Interviewer: The target is a DUF2249 domain-containing protein from Duganella: MNSALAPGASSRLLDVGGLEPPEPMVRILEALDTLAPPERLRVLIDREPVPLYRILLRNGYQYHSAVTDEQRYQVTIWLADGA

The starting nanobody, numbered sequentially, is: QVQLQESGGGLVQAGGSLRLSCAASERISDDYVVGWFRQGPGKEREFAAAIIFEVDVAYYADSVKGRFTISRDNDKNTVYLQMNSLKPDDTAVYYCAAGEYRIGRLTPGPENYEYWGQGTQVTVSS

Computed backbone of the complex, before any changes:
Amino acid sequence: MNSALAPGASSRLLDVGGLEPPEPMVRILEALDTLAPPERLRVLIDREPVPLYRILLRNGYQYHSAVTDEQRYQVTIWLADGA
Amino acid sequence: QVQLQESGGGLVQAGGSLRLSCAASERISDDYVVGWFRQGPGKEREFAAAIIFEVDVAYYADSVKGRFTISRDNDKNTVYLQMNSLKPDDTAVYYCAAGEYRIGRLTPGPENYEYWGQGTQVTVSS
């Protein structure tokens, strides 16, 4: 599927590859504290962060997960309208 | 209604350790964050540590990072705060608090927690 980024939208890159658990999750949650529309958070991570997805949706976020060419995951996160 | 009860406070010499417990009257939902706040003499209540159940992630105030560890035992509906290398400045009433976790609340102020315990005194002597 295509990127979740809209034309002209800003994005912030967060690369948490190579970090030991729980540090990747901590960094993601910290970044989300300051995320506001129209900014999107693009996360590069070694393992798919499946536990994060339910908390994102419950808090009004949406996400798109894809495997990169380097067999890492890119998860793009943004706050849905009306949240 | 969740009722929280702290225990494990007391008097300890500087450099010593204590483990605080926060027992909940019923199972705490995975949607919850449980945190420890403390209020020293003449000071405002301040955040110390929290654990986000859904992702099992712990957060710490800078003043306690590396010395305090928060953990949980789901079988006992209990959250622990292991406090090592205690200093006189750690003297405070320690409160357990619980509320639904919301993104943007990693180190939220006290107003973001719905349930509070009565507090347990920790006194660290020189």
């Amino acid at each position: 599927m295509n990127s979740a980024l809209a034309p002209g939208a800003s994005s912030r890159l967060l690369d948490v590859g190579g970090l030991e658990p729980p540090e990747p999750m901590v960094r993601i949650l910290e970044a989300l504290d300051t995320l506001a529309p129209p900014e999107r958070l693009r996360v590069l991570i070694d393992r798919e962060p499946v536990p994060l997805y339910r908390i994102l949706l419950r808090n009004g976020y949406q996400y798109h997960s894809a495997v990169t060419d380097e067999q890492r995951y890119q998860v793009t996160i943004w706050l849905a309208d009306g949240a | 209604q969740v009722q929280l009860q702290e225990s494990g406070g007391g008097l300890v010499q500087a450099g010593g350790s204590l483990r605080l417990s926060c027992a909940a009257s019923e199972r705490i939902s995975d949607d919850y964050v449980v945190g420890w706040f403390r209020q020293g003499p003449g000071k405002e209540r301040e955040f110390a540590a929290a654990i986000i159940f859904e992702v099992d992630v712990a957060y710490y105030a800078d003043s306690v990072k590396g010395r305090f560890t928060i953990s949980r035992d789901n079988d006992k509906n209990t959250v622990y705060l292991q406090m090592n290398s205690l200093k006189p400045d750690d003297t405070a009433v320690y409160y357990c608090a619980a509320g639904e976790y919301r993104i943007g609340r990693l180190t939220p102020g006290p107003e973001n927690y719905e349930y509070w315990g009565q507090g347990t005194q920790v006194t660290v002597s020189s």

Designer: All structures and binding outcomes here are computed predictions, not laboratory measurements.

Interviewer: Y101E replaces the binder's Tyr101, in CDR3, which rests against target Ile55 and hydrogen-bonds through its backbone to target Arg58. Which is predicted to bind more tightly, mutant or parent sequence?

Designer: The parent, by far. The mutant has no reliable pose. Glutamate probably makes a poor substitute for an aromatic ring covering a hydrophobic side chain.

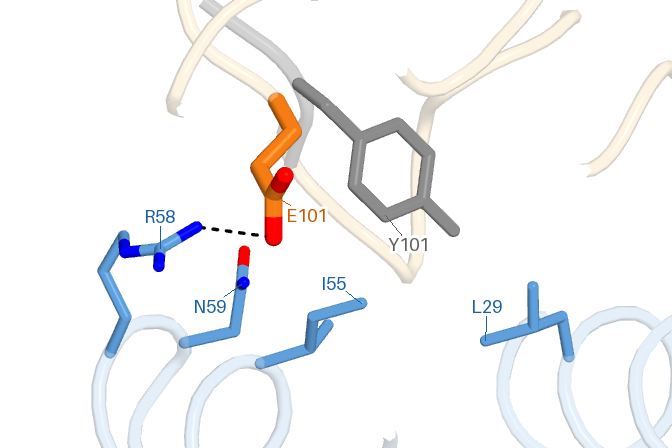
Y101E, with the old side chain gray, the new one orange, and target Leu29, Ile55, Arg58 and Asn59 blue. The close-ups each come from a single predicted structure, whose polar contacts are dashed; the text follows the consensus of the predictions, so the two can differ.

Interviewer: In CDR2, Ile52 grazes target Leu29, and Val55 sits against target Met25 and Pro51. Will I52V with V55T strengthen predicted engagement?

Designer: No, it weakens greatly, and the placement becomes uncertain. Threonine brings a hydroxyl into a nonpolar patch, though shortening Ile52 could also matter.

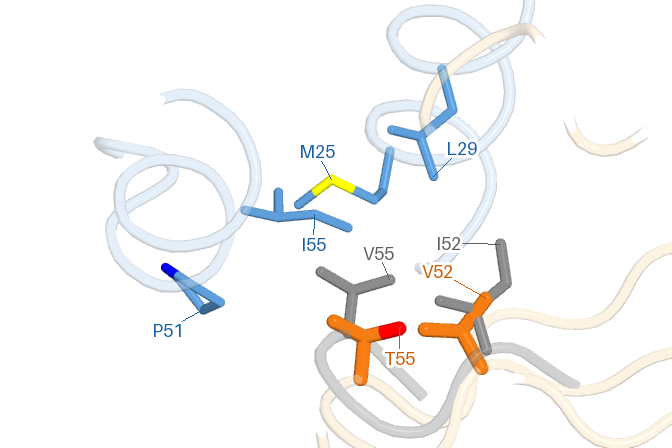
I52V and V55T overlaid on the parent's pose, near target Met25, Leu29, Pro51 and Ile55.

Interviewer: The binder's Val57 touches target Met25. Its Ile103 nestles among target Leu32, Leu56, Asn59 and Tyr61, with a backbone hydrogen bond to Asn59. Should V57G with I103L raise or lower binding?

Designer: Most likely lower it sharply; no convincing complex emerges. Glycine removes a packing side chain and leucine branches differently from isoleucine, so either could be responsible.

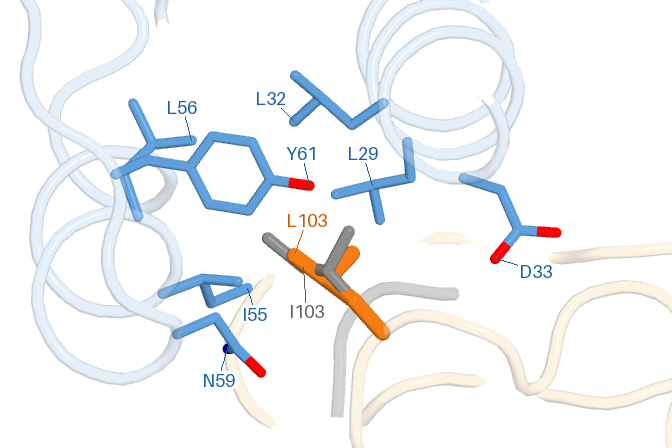
I103L among target Leu32, Leu56, Asn59 and Tyr61.

Interviewer: D30S changes a CDR1 residue with no lasting target contact, and I103H changes that same nestled isoleucine. Would you expect the pair to help?

Designer: No, it should hinder engagement, and the pose is unresolved. I suspect polar histidine among the target's leucines, but the mutations aren't separated here.

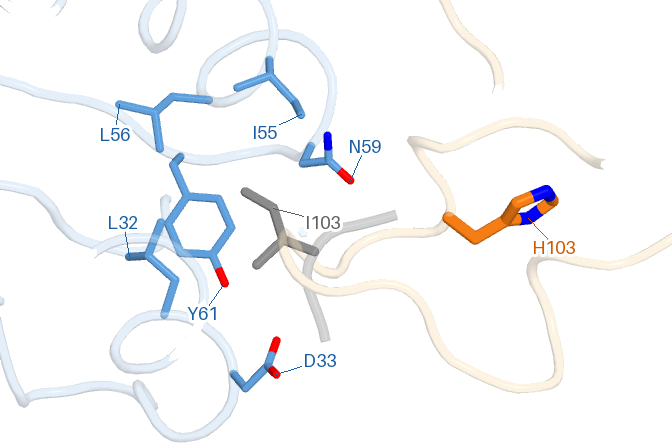
I103H overlaid on the parent's pose, beside target Leu32, Leu56, Asn59 and Tyr61.

Interviewer: The binder's Glu54 lies against target Arg54 and Ile55 and forms salt bridges with Arg54 and Arg58. Its Ile52 skims target Leu29. True or false: I52L with E54D boosts predicted affinity.

Designer: False; it falls, with no dependable pose. Aspartate keeps the charge but offers less reach for packing. The leucine may contribute too.

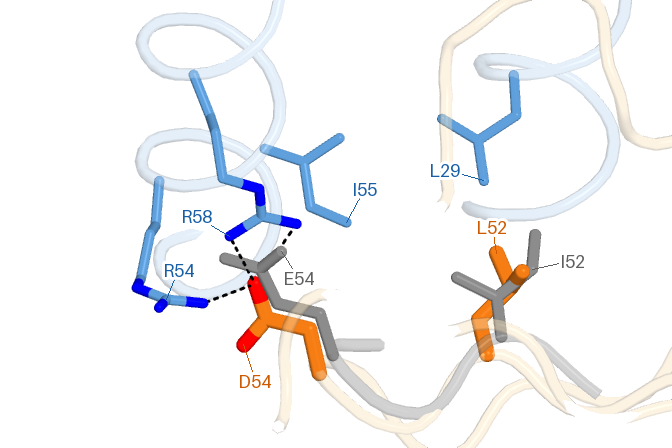
E54D and I52L near target Leu29, Arg54, Ile55 and Arg58.

Interviewer: Y59W changes CDR2's Tyr59, which leans on target Val26 and hydrogen-bonds to its backbone. Which is modelled to bind more tightly?

Designer: Neither; they look equivalent, so the parent stays. Tryptophan contacts target Val26 and Glu30, its broader ring perhaps offsetting the lost hydrogen bond.

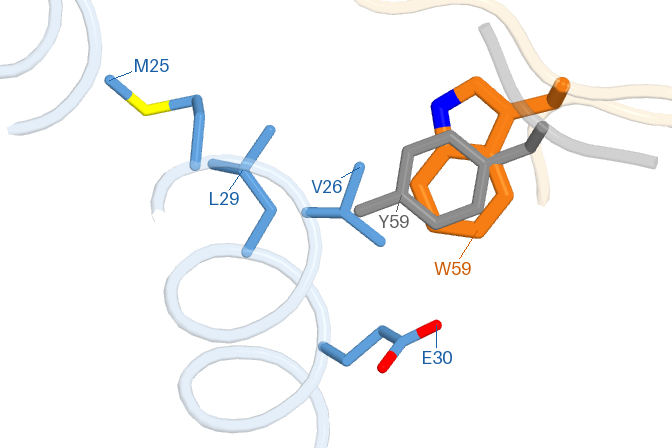
Y59W beside target Met25, Val26, Leu29 and Glu30.

Interviewer: In CDR3, Leu106 touches target Leu29, while Thr107 has no persistent contact. Will L106P with T107V let the binder engage more strongly?

Designer: Yes, the prediction improves, and this mutant becomes the parent sequence. Neither new residue holds a steady target contact, so contacts don't explain it. Proline might restrain the loop, but neither mutation can take sole credit.

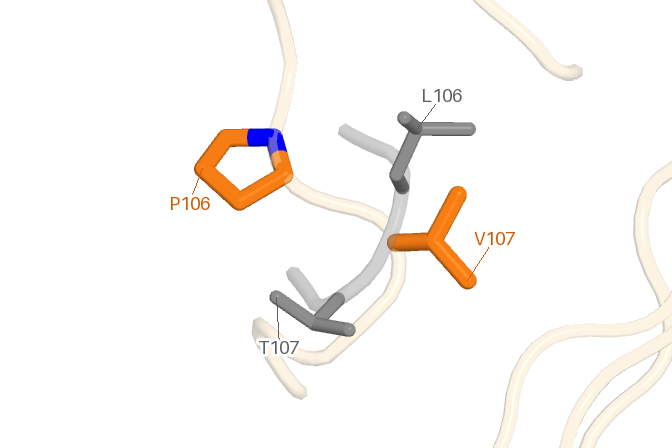
L106P and T107V, with the earlier binder overlaid on the new pose and no target residue close enough to draw.

Interviewer: The binder's Val57 now meets target Met25 and Val26, and Tyr101 retains its contacts with target Ile55 and Arg58. Would V57F with Y101D be expected to raise or lower binding?

Designer: Lower it greatly, leaving no trustworthy pose. Aspartate plausibly repeats glutamate's problem at 101, and phenylalanine may crowd the target helix.

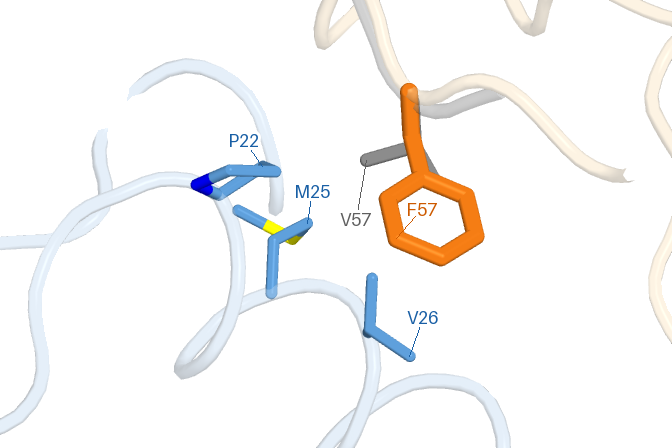
V57F overlaid on the parent's pose, near target Pro22, Met25 and Val26.

Interviewer: The binder's Val55 fits against target Met25, Pro51 and Ile55. Would you expect V55H to help?

Designer: No, it should hinder badly, and the binder finds no settled position. A bulkier, polar ring seems unsuited to this hydrophobic patch.

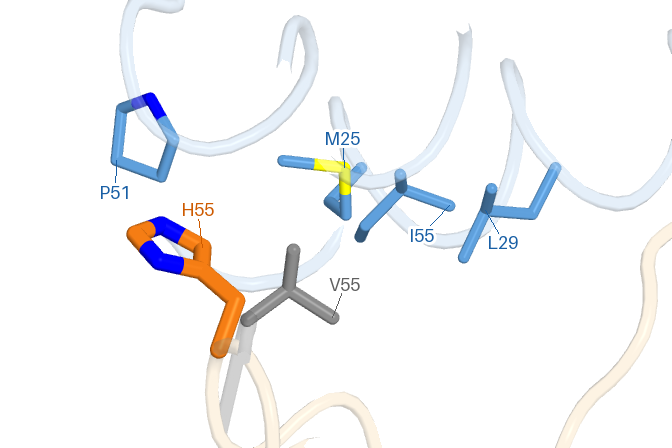
V55H near target Met25, Leu29, Pro51 and Ile55.

Interviewer: The binder's Tyr101 covers target Ile55, and Gly104 hydrogen-bonds through its backbone to target Asp33. True or false: Y101I with G104N improves modelled affinity.

Designer: False; it drops steeply, and the pose is doubtful. Hydrophobicity alone may not replace the ring, or position 104 may need glycine's small size and flexibility.

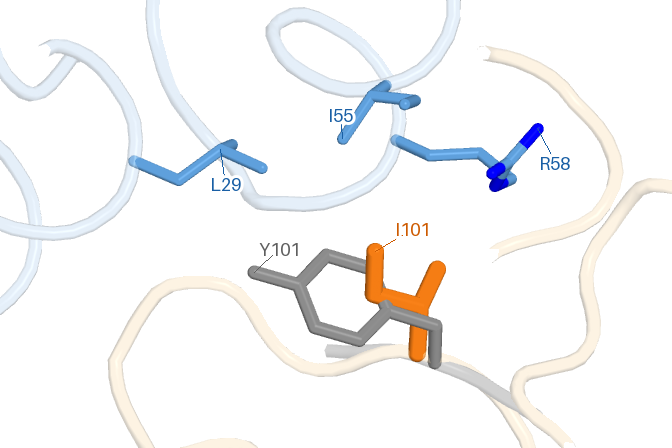
Y101I near target Leu29, Ile55 and Arg58.

Interviewer: V55I and V57I enlarge the binder's valines, the first against target Met25, Pro51 and Ile55, the second against Met25 and Val26. Does mutant or parent bind more tightly in the prediction?

Designer: They look alike, so the parent remains. The new Ile55 touches target Pro51 and Ile55, while Ile57 touches target Pro22 and Met25. Similar branched, nonpolar side chains apparently just redistribute the packing.

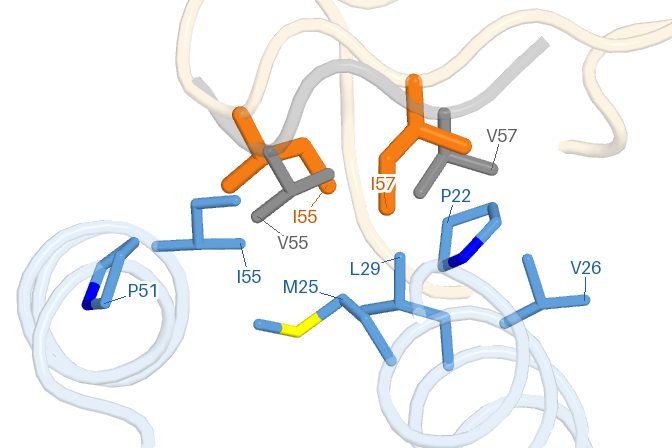
V55I and V57I near target Pro22, Met25, Val26, Pro51 and Ile55.

Interviewer: In the present parent, Tyr59 only brushes target Leu29. Will Y59W strengthen predicted engagement here?

Designer: Yes, and it is carried forward. Tryptophan spreads across target Val26, Leu29 and Glu30 and hydrogen-bonds to Glu30, while the binder's Val57 gains contact with target Pro22. With tyrosine now contributing little, the same swap probably has less to lose.

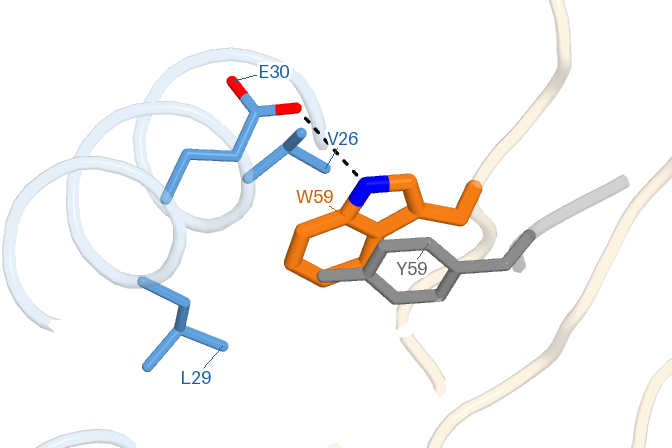
Y59W beside target Val26, Leu29 and Glu30.

Interviewer: The binder's Ile103 now sits among target Leu32, Ile55, Asn59 and Tyr61, keeping its backbone bond to Asn59. Should I103H alone raise or lower binding?

Designer: Most likely lower it greatly, with no credible placement. Histidine is enough to do the damage, presumably because a flat, polar ring fits this largely nonpolar pocket poorly.

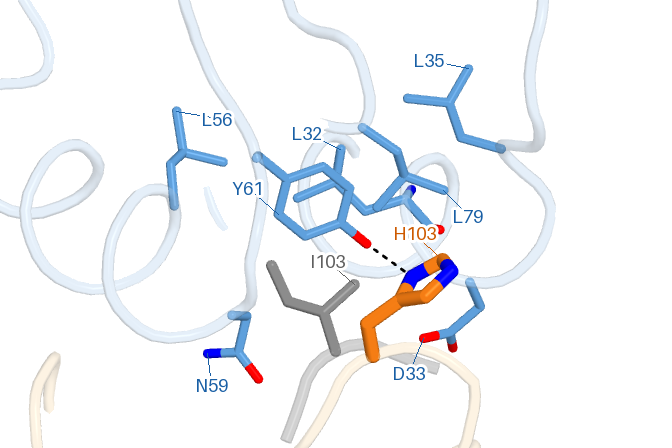
I103H near target Leu32, Leu56, Asn59 and Tyr61.

Interviewer: Y101R replaces the ring over target Ile55, and I103V shortens the isoleucine in that pocket. Would you expect them to help?

Designer: No, they should hinder severely; the complex is poorly defined. Arginine could repel target Arg58 and valine could underfill the pocket, but their effects can't be separated.

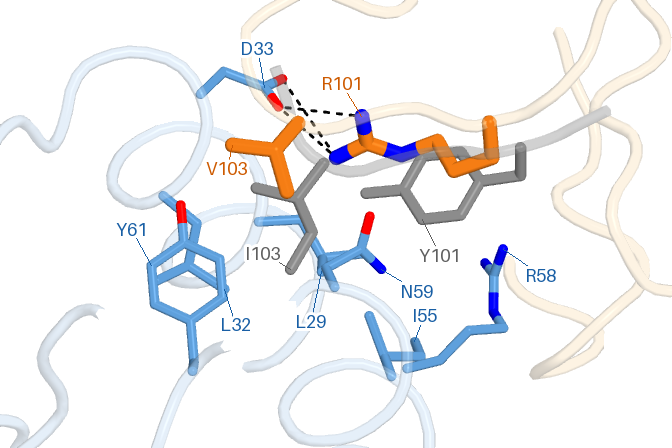
Y101R and I103V near target Leu32, Ile55, Arg58, Asn59 and Tyr61.

Interviewer: The binder's Glu54 still touches target Ile55 and pairs with Arg54 and Arg58, and its Ala58 scarcely reaches target Pro22 and Val26. True or false: E54M with A58G boosts predicted affinity.

Designer: True, and this becomes the parent. Met54 lies along target Arg54, Ile55 and Arg58, while Gly58 remains marginal. Glutamate's salt bridges go, as do the hydrogen bonds from the binder's Trp59 and Tyr101. Packing against the arginines' hydrocarbon stems may outweigh those losses, though glycine could also help by relaxing the loop.

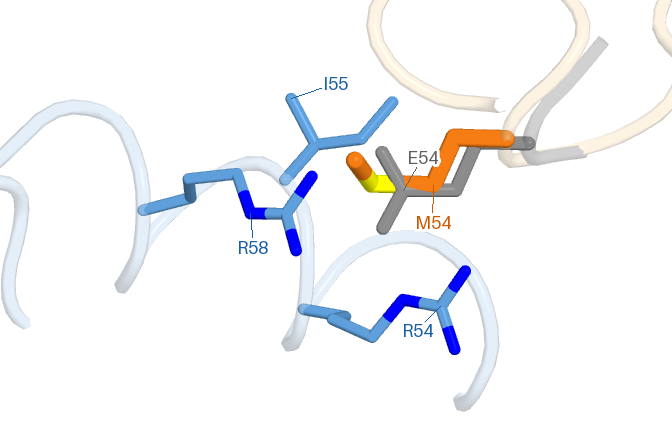
E54M beside target Arg54, Ile55 and Arg58.

Interviewer: I103M again replaces the isoleucine amid target Leu32, Ile55, Asn59 and Tyr61. Which is expected to bind more tightly?

Designer: The parent, by a wide margin, and the mutant's pose is unreliable. Methionine is hydrophobic too, so the pocket seems to need isoleucine's shape.

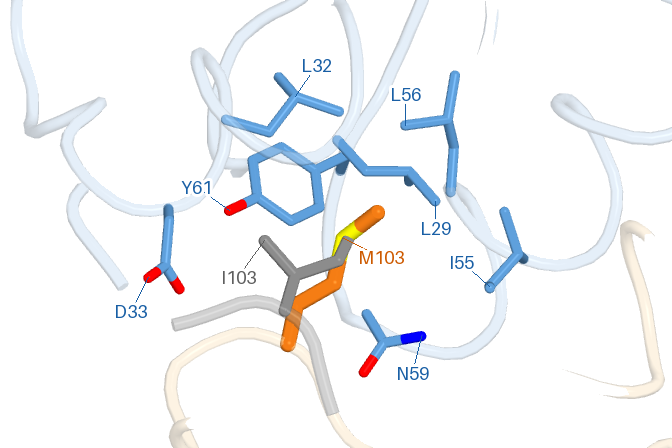
I103M among target Leu32, Ile55, Asn59 and Tyr61.

Interviewer: The binder's Ile52 lightly touches target Leu29 and Ile55, and Gly104 keeps its backbone bond to target Asp33. Will I52K with G104F strengthen engagement?

Designer: No, predicted binding is much weaker, without a clear pose. Lysine puts charge beside nonpolar residues, and phenylalanine adds bulk where the backbone approaches the target. Either might be the cause.

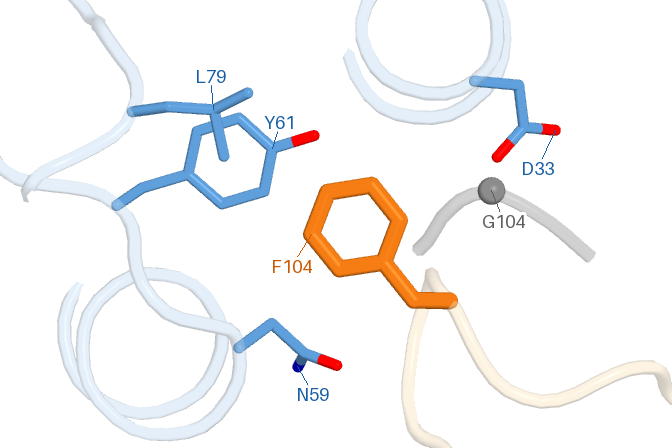
G104F near target Asp33, Asn59, Tyr61 and Leu79.

Interviewer: Which design comes out best overall?

Designer: The one carrying E54M, A58G, Y59W, L106P and T107V. It is predicted to bind far better than the start, with moderate confidence in its interface.

Its sequence is: QVQLQESGGGLVQAGGSLRLSCAASERISDDYVVGWFRQGPGKEREFAAAIIFMVDVGWYADSVKGRFTISRDNDKNTVYLQMNSLKPDDTAVYYCAAGEYRIGRPVPGPENYEYWGQGTQVTVSS

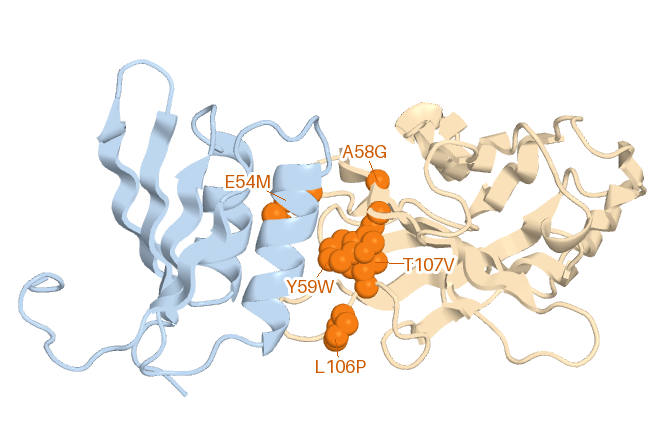
The final complex, with the target pale blue, the binder pale orange and the mutated side chains as orange spheres.

Interviewer: What does this target want from a binder?

Designer: The predictions favor well-fitted hydrophobic side chains against its helices. In CDR3, that means isoleucine at 103 for the pocket by target Leu32 and Tyr61, tyrosine at 101 over target Ile55, and probably glycine at 104 beside target Asp33. Proline at 106, which finally touches Asp33, is favored together with valine at 107.

In CDR2, they favor valine or isoleucine at 55 and 57 against target Pro51, Ile55, Pro22 and Met25. Tryptophan at 59 covers target Val26, Leu29 and Glu30, although its benefit depends on the surrounding sequence. Methionine at 54, paired with glycine at 58, suits the surface around target Arg54. Salt bridges also link the binder's Asp31 to target Arg58 and its framework Lys65 to target Glu23.

The predictions argue against glutamate at 101, histidine at 55 or 103, and even methionine at 103. Replacing the binder's Ile52 or Gly104, or putting glycine or phenylalanine at 57, also looks risky, though that evidence comes only from paired mutations.